Student: The target is an SRPBCC family protein from Nocardiaceae: MMYEVRVVKTIAAPIEDVFEWMTNSDNYRRVPGVFAARVLRPGTPPPQGPGAVREVVTAGMKLTERIVELDRPVLMRYRVLTSFPPMRHESGSMSFHAENGGTTVTWVSRFESTAPILTGLASRALGAAVAVGFRGVLRTAGKELGGAK

The starting antibody Fv, numbered sequentially along each chain, is: VH: EVQLQESGPSLVKPSQTLSLTCSVTGDSITSDAWSWIRKFPGNKLEYMGYIFTNKKYGYHPSLKSRISITRDTSKNQHYLQLSSVTTEDTATYYCANTGLTYWGEGTLVTVSA VL: DIVLTQSPATLSVTPGDSVSLSCRASQSRNQKQHWYQQKSHESPRLLIKYGTELASGIPSRFSGSGSGTDFTLSINSVETEDFGMYFCQQRKIGLITFGGGTKLEIK

The two are predicted to dock like this:
Amino acid sequence: MMYEVRVVKTIAAPIEDVFEWMTNSDNYRRVPGVFAARVLRPGTPPPQGPGAVREVVTAGMKLTERIVELDRPVLMRYRVLTSFPPMRHESGSMSFHAENGGTTVTWVSRFESTAPILTGLASRALGAAVAVGFRGVLRTAGKELGGAK
Amino acid sequence: EVQLQESGPSLVKPSQTLSLTCSVTGDSITSDAWSWIRKFPGNKLEYMGYIFTNKKYGYHPSLKSRISITRDTSKNQHYLQLSSVTTEDTATYYCANTGLTYWGEGTLVTVSA
Amino acid sequence: DIVLTQSPATLSVTPGDSVSLSCRASQSRNQKQHWYQQKSHESPRLLIKYGTELASGIPSRFSGSGSGTDFTLSINSVETEDFGMYFCQQRKIGLITFGGGTKLEIK
Repeated sequence: MMYEVRVVKTIAAPIEDVFEWMTNSDNYRRVPGVFAARVLRPGTPPPQGPGAVREVVTAGMKLTERIVELDRPVLMRYRVLTSFPPMRHESGSMSFHAENGGTTVTWVSRFESTAPILTGLASRALGAAVAVGFRGVLRTAGKELGGAK
Repeated sequence: EVQLQESGPSLVKPSQTLSLTCSVTGDSITSDAWSWIRKFPGNKLEYMGYIFTNKKYGYHPSLKSRISITRDTSKNQHYLQLSSVTTEDTATYYCANTGLTYWGEGTLVTVSA
Repeated sequence: DIVLTQSPATLSVTPGDSVSLSCRASQSRNQKQHWYQQKSHESPRLLIKYGTELASGIPSRFSGSGSGTDFTLSINSVETEDFGMYFCQQRKIGLITFGGGTKLEIK
């Protein structure tokens, strides 16, 4: 069945800056373990508005995703179009909330492995890998945006 | 309805510290982050910085050595301190949220001997 | 640095005229550019967010357009209450800047 990854982090930066950092996949090139991040097809407006198709490559995962919705500065929804390891992706979103201490990001992805055997175990392993990736992106965002400088 | 109001002295001597208070009503200051903006003679606006908590804030690089933004949640207020002022710091000072959707009325501060 | 250049510096019009105010950015600011109004003795007020969206409570005679580096604020049939300063504003991560403003005044 569907596996859900949910990762939450508060970044000490204004919501508009956190939103812009997180929704621009060019920033993911600076995340440890990310080998490539690029826009394959620009959105409207370019480069990364709704309809944009983006590619992200890590040591353990290669995926393309489409931005479905962008409600600035509080929500981005996306959908994984292709992936290795293969998955059936139901939904992905980042939501943003200003609060005491910063901007809280909630990153949710729902999917299942399409592995022909041991599907439950494969989905849990995939979920663990996805969660590690999400935490890595959020940690890098926090380092680049957070705190008084 | 969120309302912001600046208060503090309207005249400050050169080399002194400018100190302003922003009082927030209609919401808790813990539900957002807060900024200071100033408008110089000649209608030029400058963003000065923001605060979430007394440990989590950010300042415009040109002001970093002499600005401090702090808050007191029990009074629902946040504060601007700008040290070593000169006549070039003469401006109308506004407080706002970081989204710049709620603004105070502004207070003119003149730096003059 | 992102520089916002507003033109004209002053625009003198009669109530009922329709006008356009220009803002040019030194770099592309798609969905990162906003418009503010400031009347005499008032604080700035958000008019247009993200280049094209009317802020809450703003009359429909105001509209924003443009993309890339060129943005326009349009006022269809200026009313007497519209005279004042208009500022272009942008946010790049860690940096908020304003344009120099356009003064809309009665002819």

Tutor: All structures and outcomes here are computed predictions, untested by experiment.

Student: My colleague thinks VH K56N weakens binding. Does it?

Tutor: Yes, predicted binding is far weaker. Lys56 rests against target Ala12 and Gly101, whereas asparagine hydrogen-bonds to target Lys149 and the Ala12 and Leu145 backbones. VH Thr98 also leaves target Pro14, so the new bonds may not repay the lost packing.

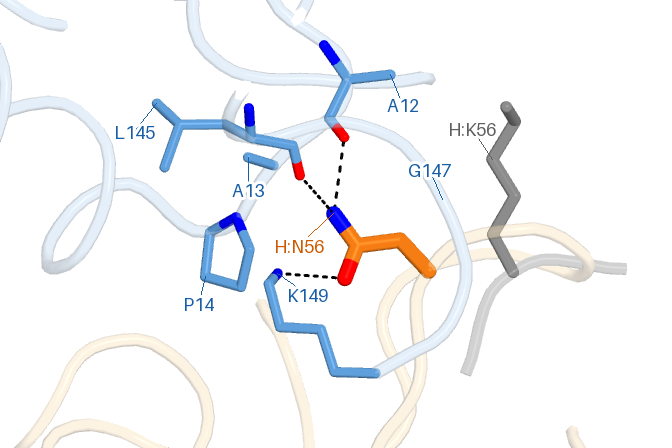
VH K56N near target Ala12, Leu145 and Lys149, with the old binder overlaid on the new pose (old side chain gray, new orange, target blue). The close-ups each come from a single predicted structure, whose polar contacts are dashed; some don't hold up in repeat predictions, and the text doesn't count them.

Student: Does VH S31L with VL Y50F compromise binding?

Tutor: Yes, severely, in the prediction. Ser31 only grazes target Ala98, while Tyr50 lies against target Arg72. The variant cannot be placed reliably, and neither mutation can be singled out.

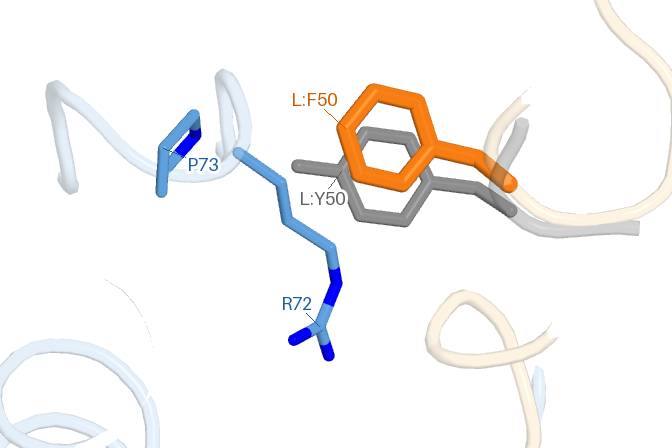
VL Y50F overlaid on the earlier pose, beside target Arg72 and Pro73.

Student: Predict how VL K32S/G94P affects engagement.

Tutor: Probably much weaker engagement, with no dependable pose. Serine cannot keep Lys32's salt bridge to target Glu20, and proline, lacking an amide hydrogen, may break Gly94's backbone hydrogen bond to target Asp17.

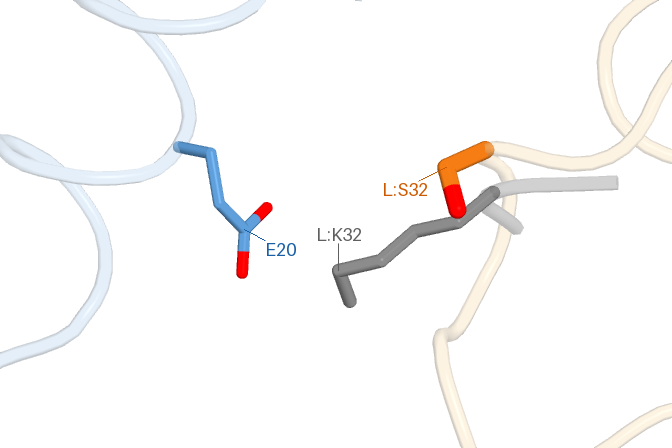
VL K32S overlaid on the earlier pose, beside target Glu20.

Student: Is VH Y57R with VL Y50M a poorer binder, as my colleague suspects?

Tutor: Yes, it is predicted to be far poorer. Tyr57 skims target Gly147 and Ala148, and Tyr50 meets target Arg72. Losing either ring could matter, but no trustworthy complex emerges to explain it.

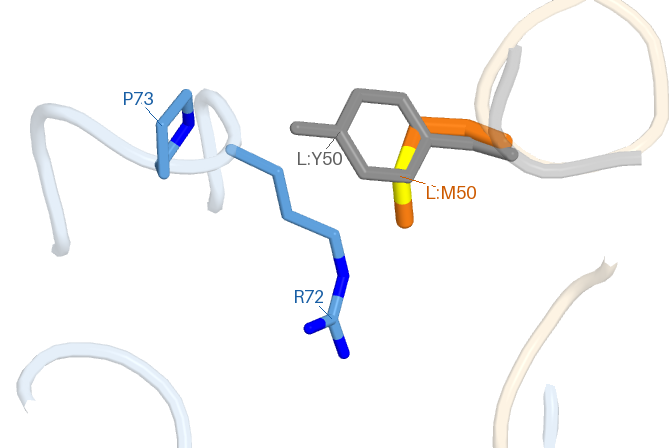
VL Y50M overlaid on the earlier pose, near target Arg72 and Pro73.

Student: Does VL K32N compromise binding?

Tutor: No, it is a predicted improvement and becomes the baseline. Asparagine trades the salt bridge with target Glu20 for a hydrogen bond, and VL Arg29 takes over the charge pairing. The shorter, neutral side chain may let both share that carboxylate. VL Asn30 also exchanges its bond to target Pro46's backbone for contact with Pro47.

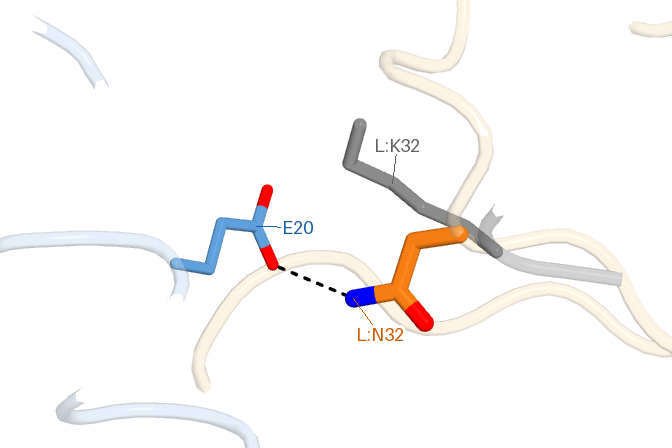
VL K32N beside target Glu20.

Student: What would VL Y50R do to engagement?

Tutor: Probably weaken it greatly. Arginine still contacts target Arg72, but puts a positive charge where a neutral ring was, suggesting repulsion. The bridge from VL Arg29 to target Glu20 also disappears.

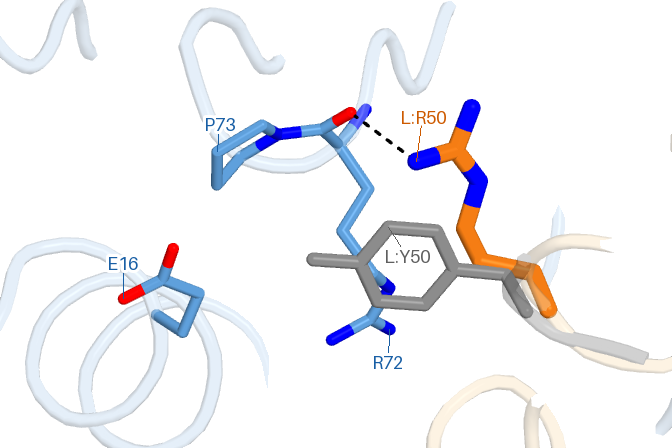
VL Y50R near target Glu16, Arg72 and Pro73.

Student: My colleague expects VH K56L with VL N30D to trail the baseline. Your opinion?

Tutor: I agree: modelled binding is weaker. Leu56 keeps contact with target Ala12 and adds Ala13, but Asp30 largely lets go of target Pro47. VL Arg29 loses its salt bridge, and VH Asp32 nears the like-charged target Glu16, plausibly another cost.

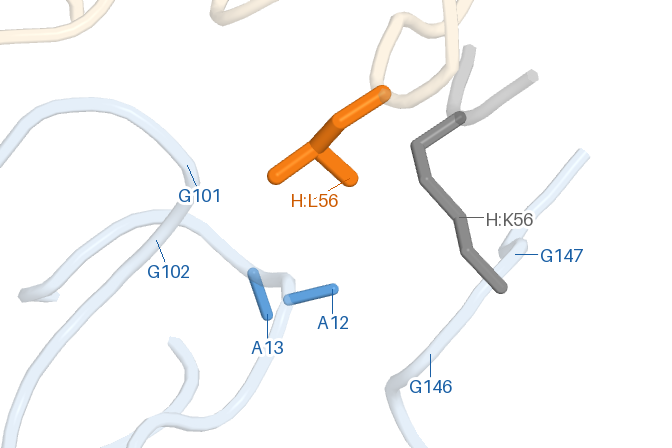
VH K56L near target Ala12, Ala13 and Gly101.

Student: Does VL R29N/Y50I/I93V compromise binding?

Tutor: Yes, predicted binding falls sharply. Ile93 nestles against target Asp17, Glu20, Trp21 and Leu145; the smaller valine retains only Asp17. Target Glu20 also loses its bonds to VL positions 29 and 32. Ile50 still reaches target Arg72 and adds Pro45, apparently without compensating.

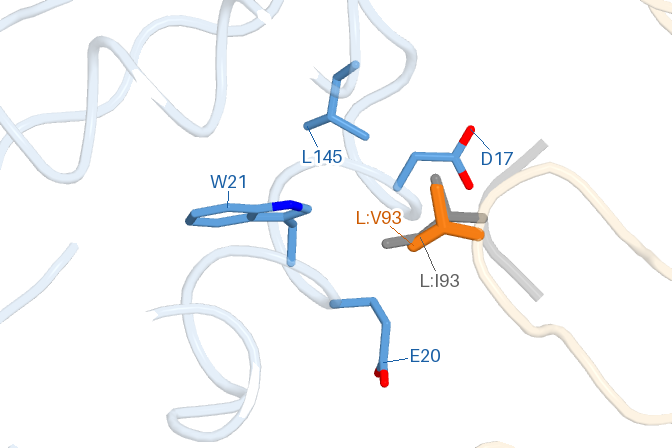
VL I93V among target Asp17, Glu20, Trp21 and Leu145.

Student: Predict the consequence of VH G58Q/G99Y with VL K92N.

Tutor: Probably far weaker engagement. Gln58 and Tyr99 press against target Lys149 and Glu16, respectively, which the glycines hardly reach, while Asn92 gives up a faint contact with target Glu20. VL Arg29 and Asn32 both release that glutamate, which may outweigh the added packing.

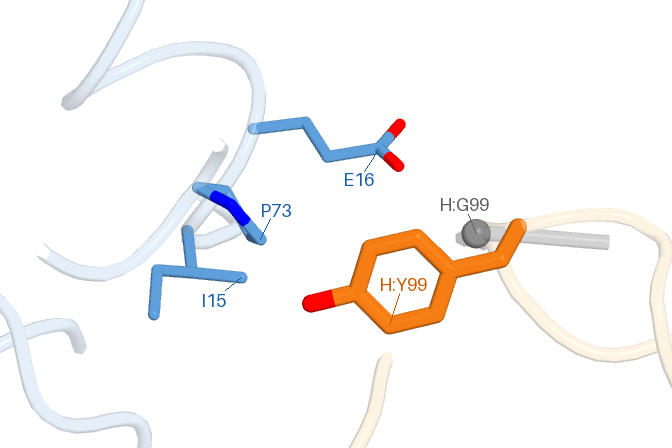
VH G99Y near target Ile15, Glu16 and Pro73.

Student: Is my colleague correct that VL R29Y/I93H binds more poorly?

Tutor: Yes, much more poorly, as computed. Tyrosine forfeits the salt bridge to target Glu20, and histidine merely brushes target Asp17 and Trp21, losing Leu145. That partly hydrophobic patch may prefer isoleucine, though the two mutations' effects are inseparable.

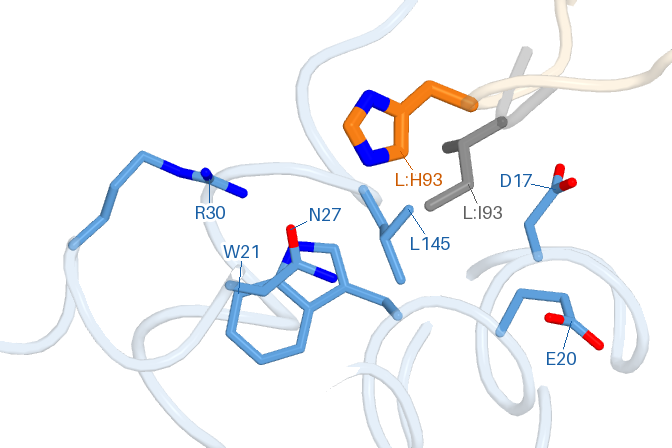
VL I93H near target Asp17, Trp21 and Leu145.

Student: Does VH T101Q compromise binding?

Tutor: No, its predicted binding roughly matches the baseline. Neither side chain holds a lasting contact with the target, and threonine stays.

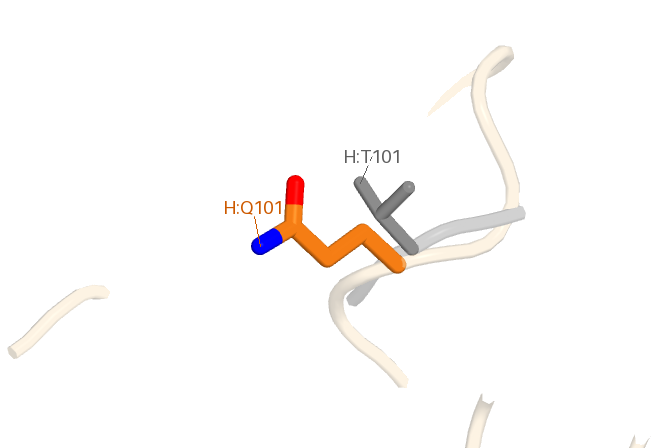
VH T101Q, with no target residue close enough to draw.

Student: What do you expect from VH G99E with VL R91F?

Tutor: Probably much weaker engagement, without a credible pose. Arg91 lies against target Glu16 and forms a salt bridge with target Asp17. Phenylalanine removes that positive charge, while Glu99 adds a negative one where glycine grazes Glu16. Both seem ill suited to this acidic patch.

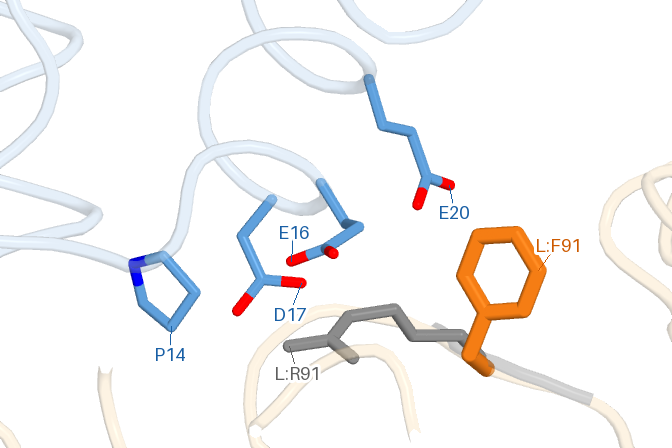
VL R91F overlaid on the earlier pose, near target Glu16, Asp17 and Glu20.

Student: My colleague thinks VH Y59R/T98S weakens binding. Do you?

Tutor: No, predicted binding is stronger, and both mutations join the baseline. Arg59 loses tyrosine's backbone bond with target Lys149. Ser98 exchanges threonine's packing against target Pro14 for a hydrogen bond to target Glu16, which the VH Gly99 backbone now bonds too. That may explain the gain, although neither mutation is tested alone.

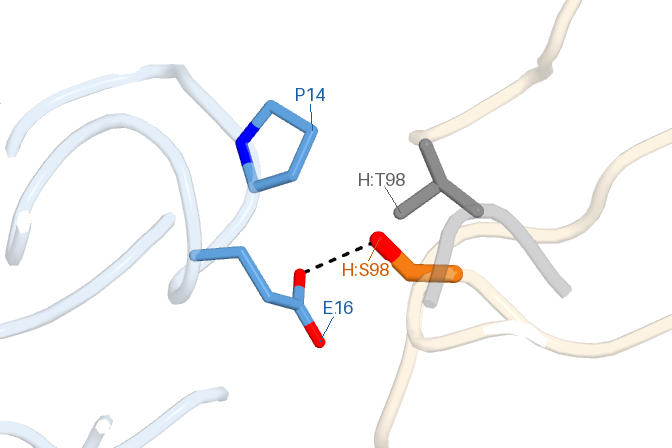
VH T98S beside target Pro14 and Glu16.

Student: Does VH D32G/F52L/T53G compromise binding?

Tutor: No, it improves modelled binding and is carried forward. Leu52 keeps phenylalanine's contacts with target Ala13, Pro14 and Gly102, swapping Ala12 for Gly101. Gly53, like threonine, only skims that glycine loop, while Gly32 replaces an unengaged aspartate and brushes target Ala98 and Glu99. Less bulk and less negative charge may suit this surface, but the credit belongs to the set.

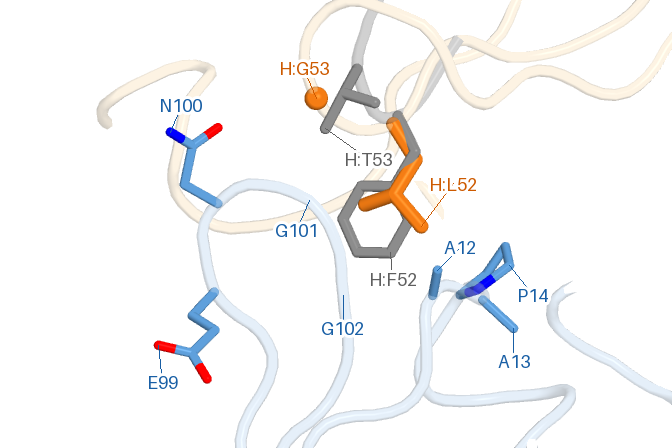
VH F52L/T53G near target Ala13, Pro14, Asn100, Gly101 and Gly102.

Student: Which design is best overall?

Tutor: The one combining VH D32G/F52L/T53G/Y59R/T98S with VL K32N, which has a confidently modelled interface and is predicted to bind far better than the start: VH: EVQLQESGPSLVKPSQTLSLTCSVTGDSITSGAWSWIRKFPGNKLEYMGYILGNKKYGRHPSLKSRISITRDTSKNQHYLQLSSVTTEDTATYYCANSGLTYWGEGTLVTVSA VL: DIVLTQSPATLSVTPGDSVSLSCRASQSRNQNQHWYQQKSHESPRLLIKYGTELASGIPSRFSGSGSGTDFTLSINSVETEDFGMYFCQQRKIGLITFGGGTKLEIK

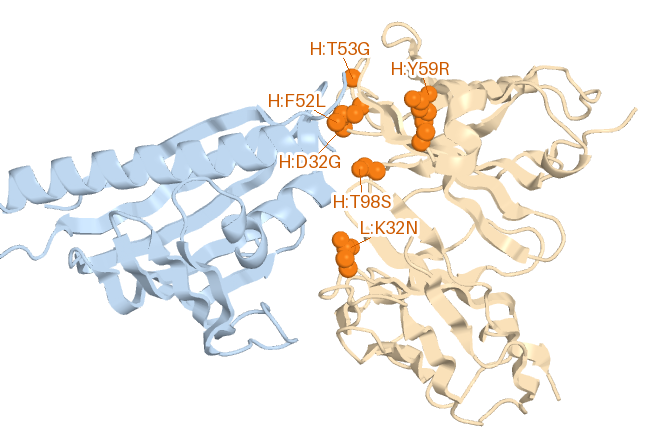
The final complex, target pale blue and binder pale orange, with mutated side chains as orange spheres.

Student: What does this target want from a binder?

Tutor: The predictions favor hydrogen-bond donors and well-placed positive charge along its acidic helix: VL Arg91 for target Glu16 and Asp17, VH Ser98 for Glu16, and neutral VL Asn32 for Glu20. The backbones of VH Gly99 and VL Gly94 add further bonds.

They also favor nonpolar packing, with VL Ile93 against target Trp21 and Leu145, VH Tyr50 and Leu52 around target Pro14, and the VL Tyr50 ring against target Arg72. Polar VH Thr30 and Arg71 hold target Asn100, though neither is varied.

They argue against positive charge at VL 50 and asparagine in place of VH Lys56. More tentatively, since those mutations come in groups, they disfavor shrinking VL Ile93 or making it polar, replacing the two bonding glycines, and leaving the target's acidic helix without partners.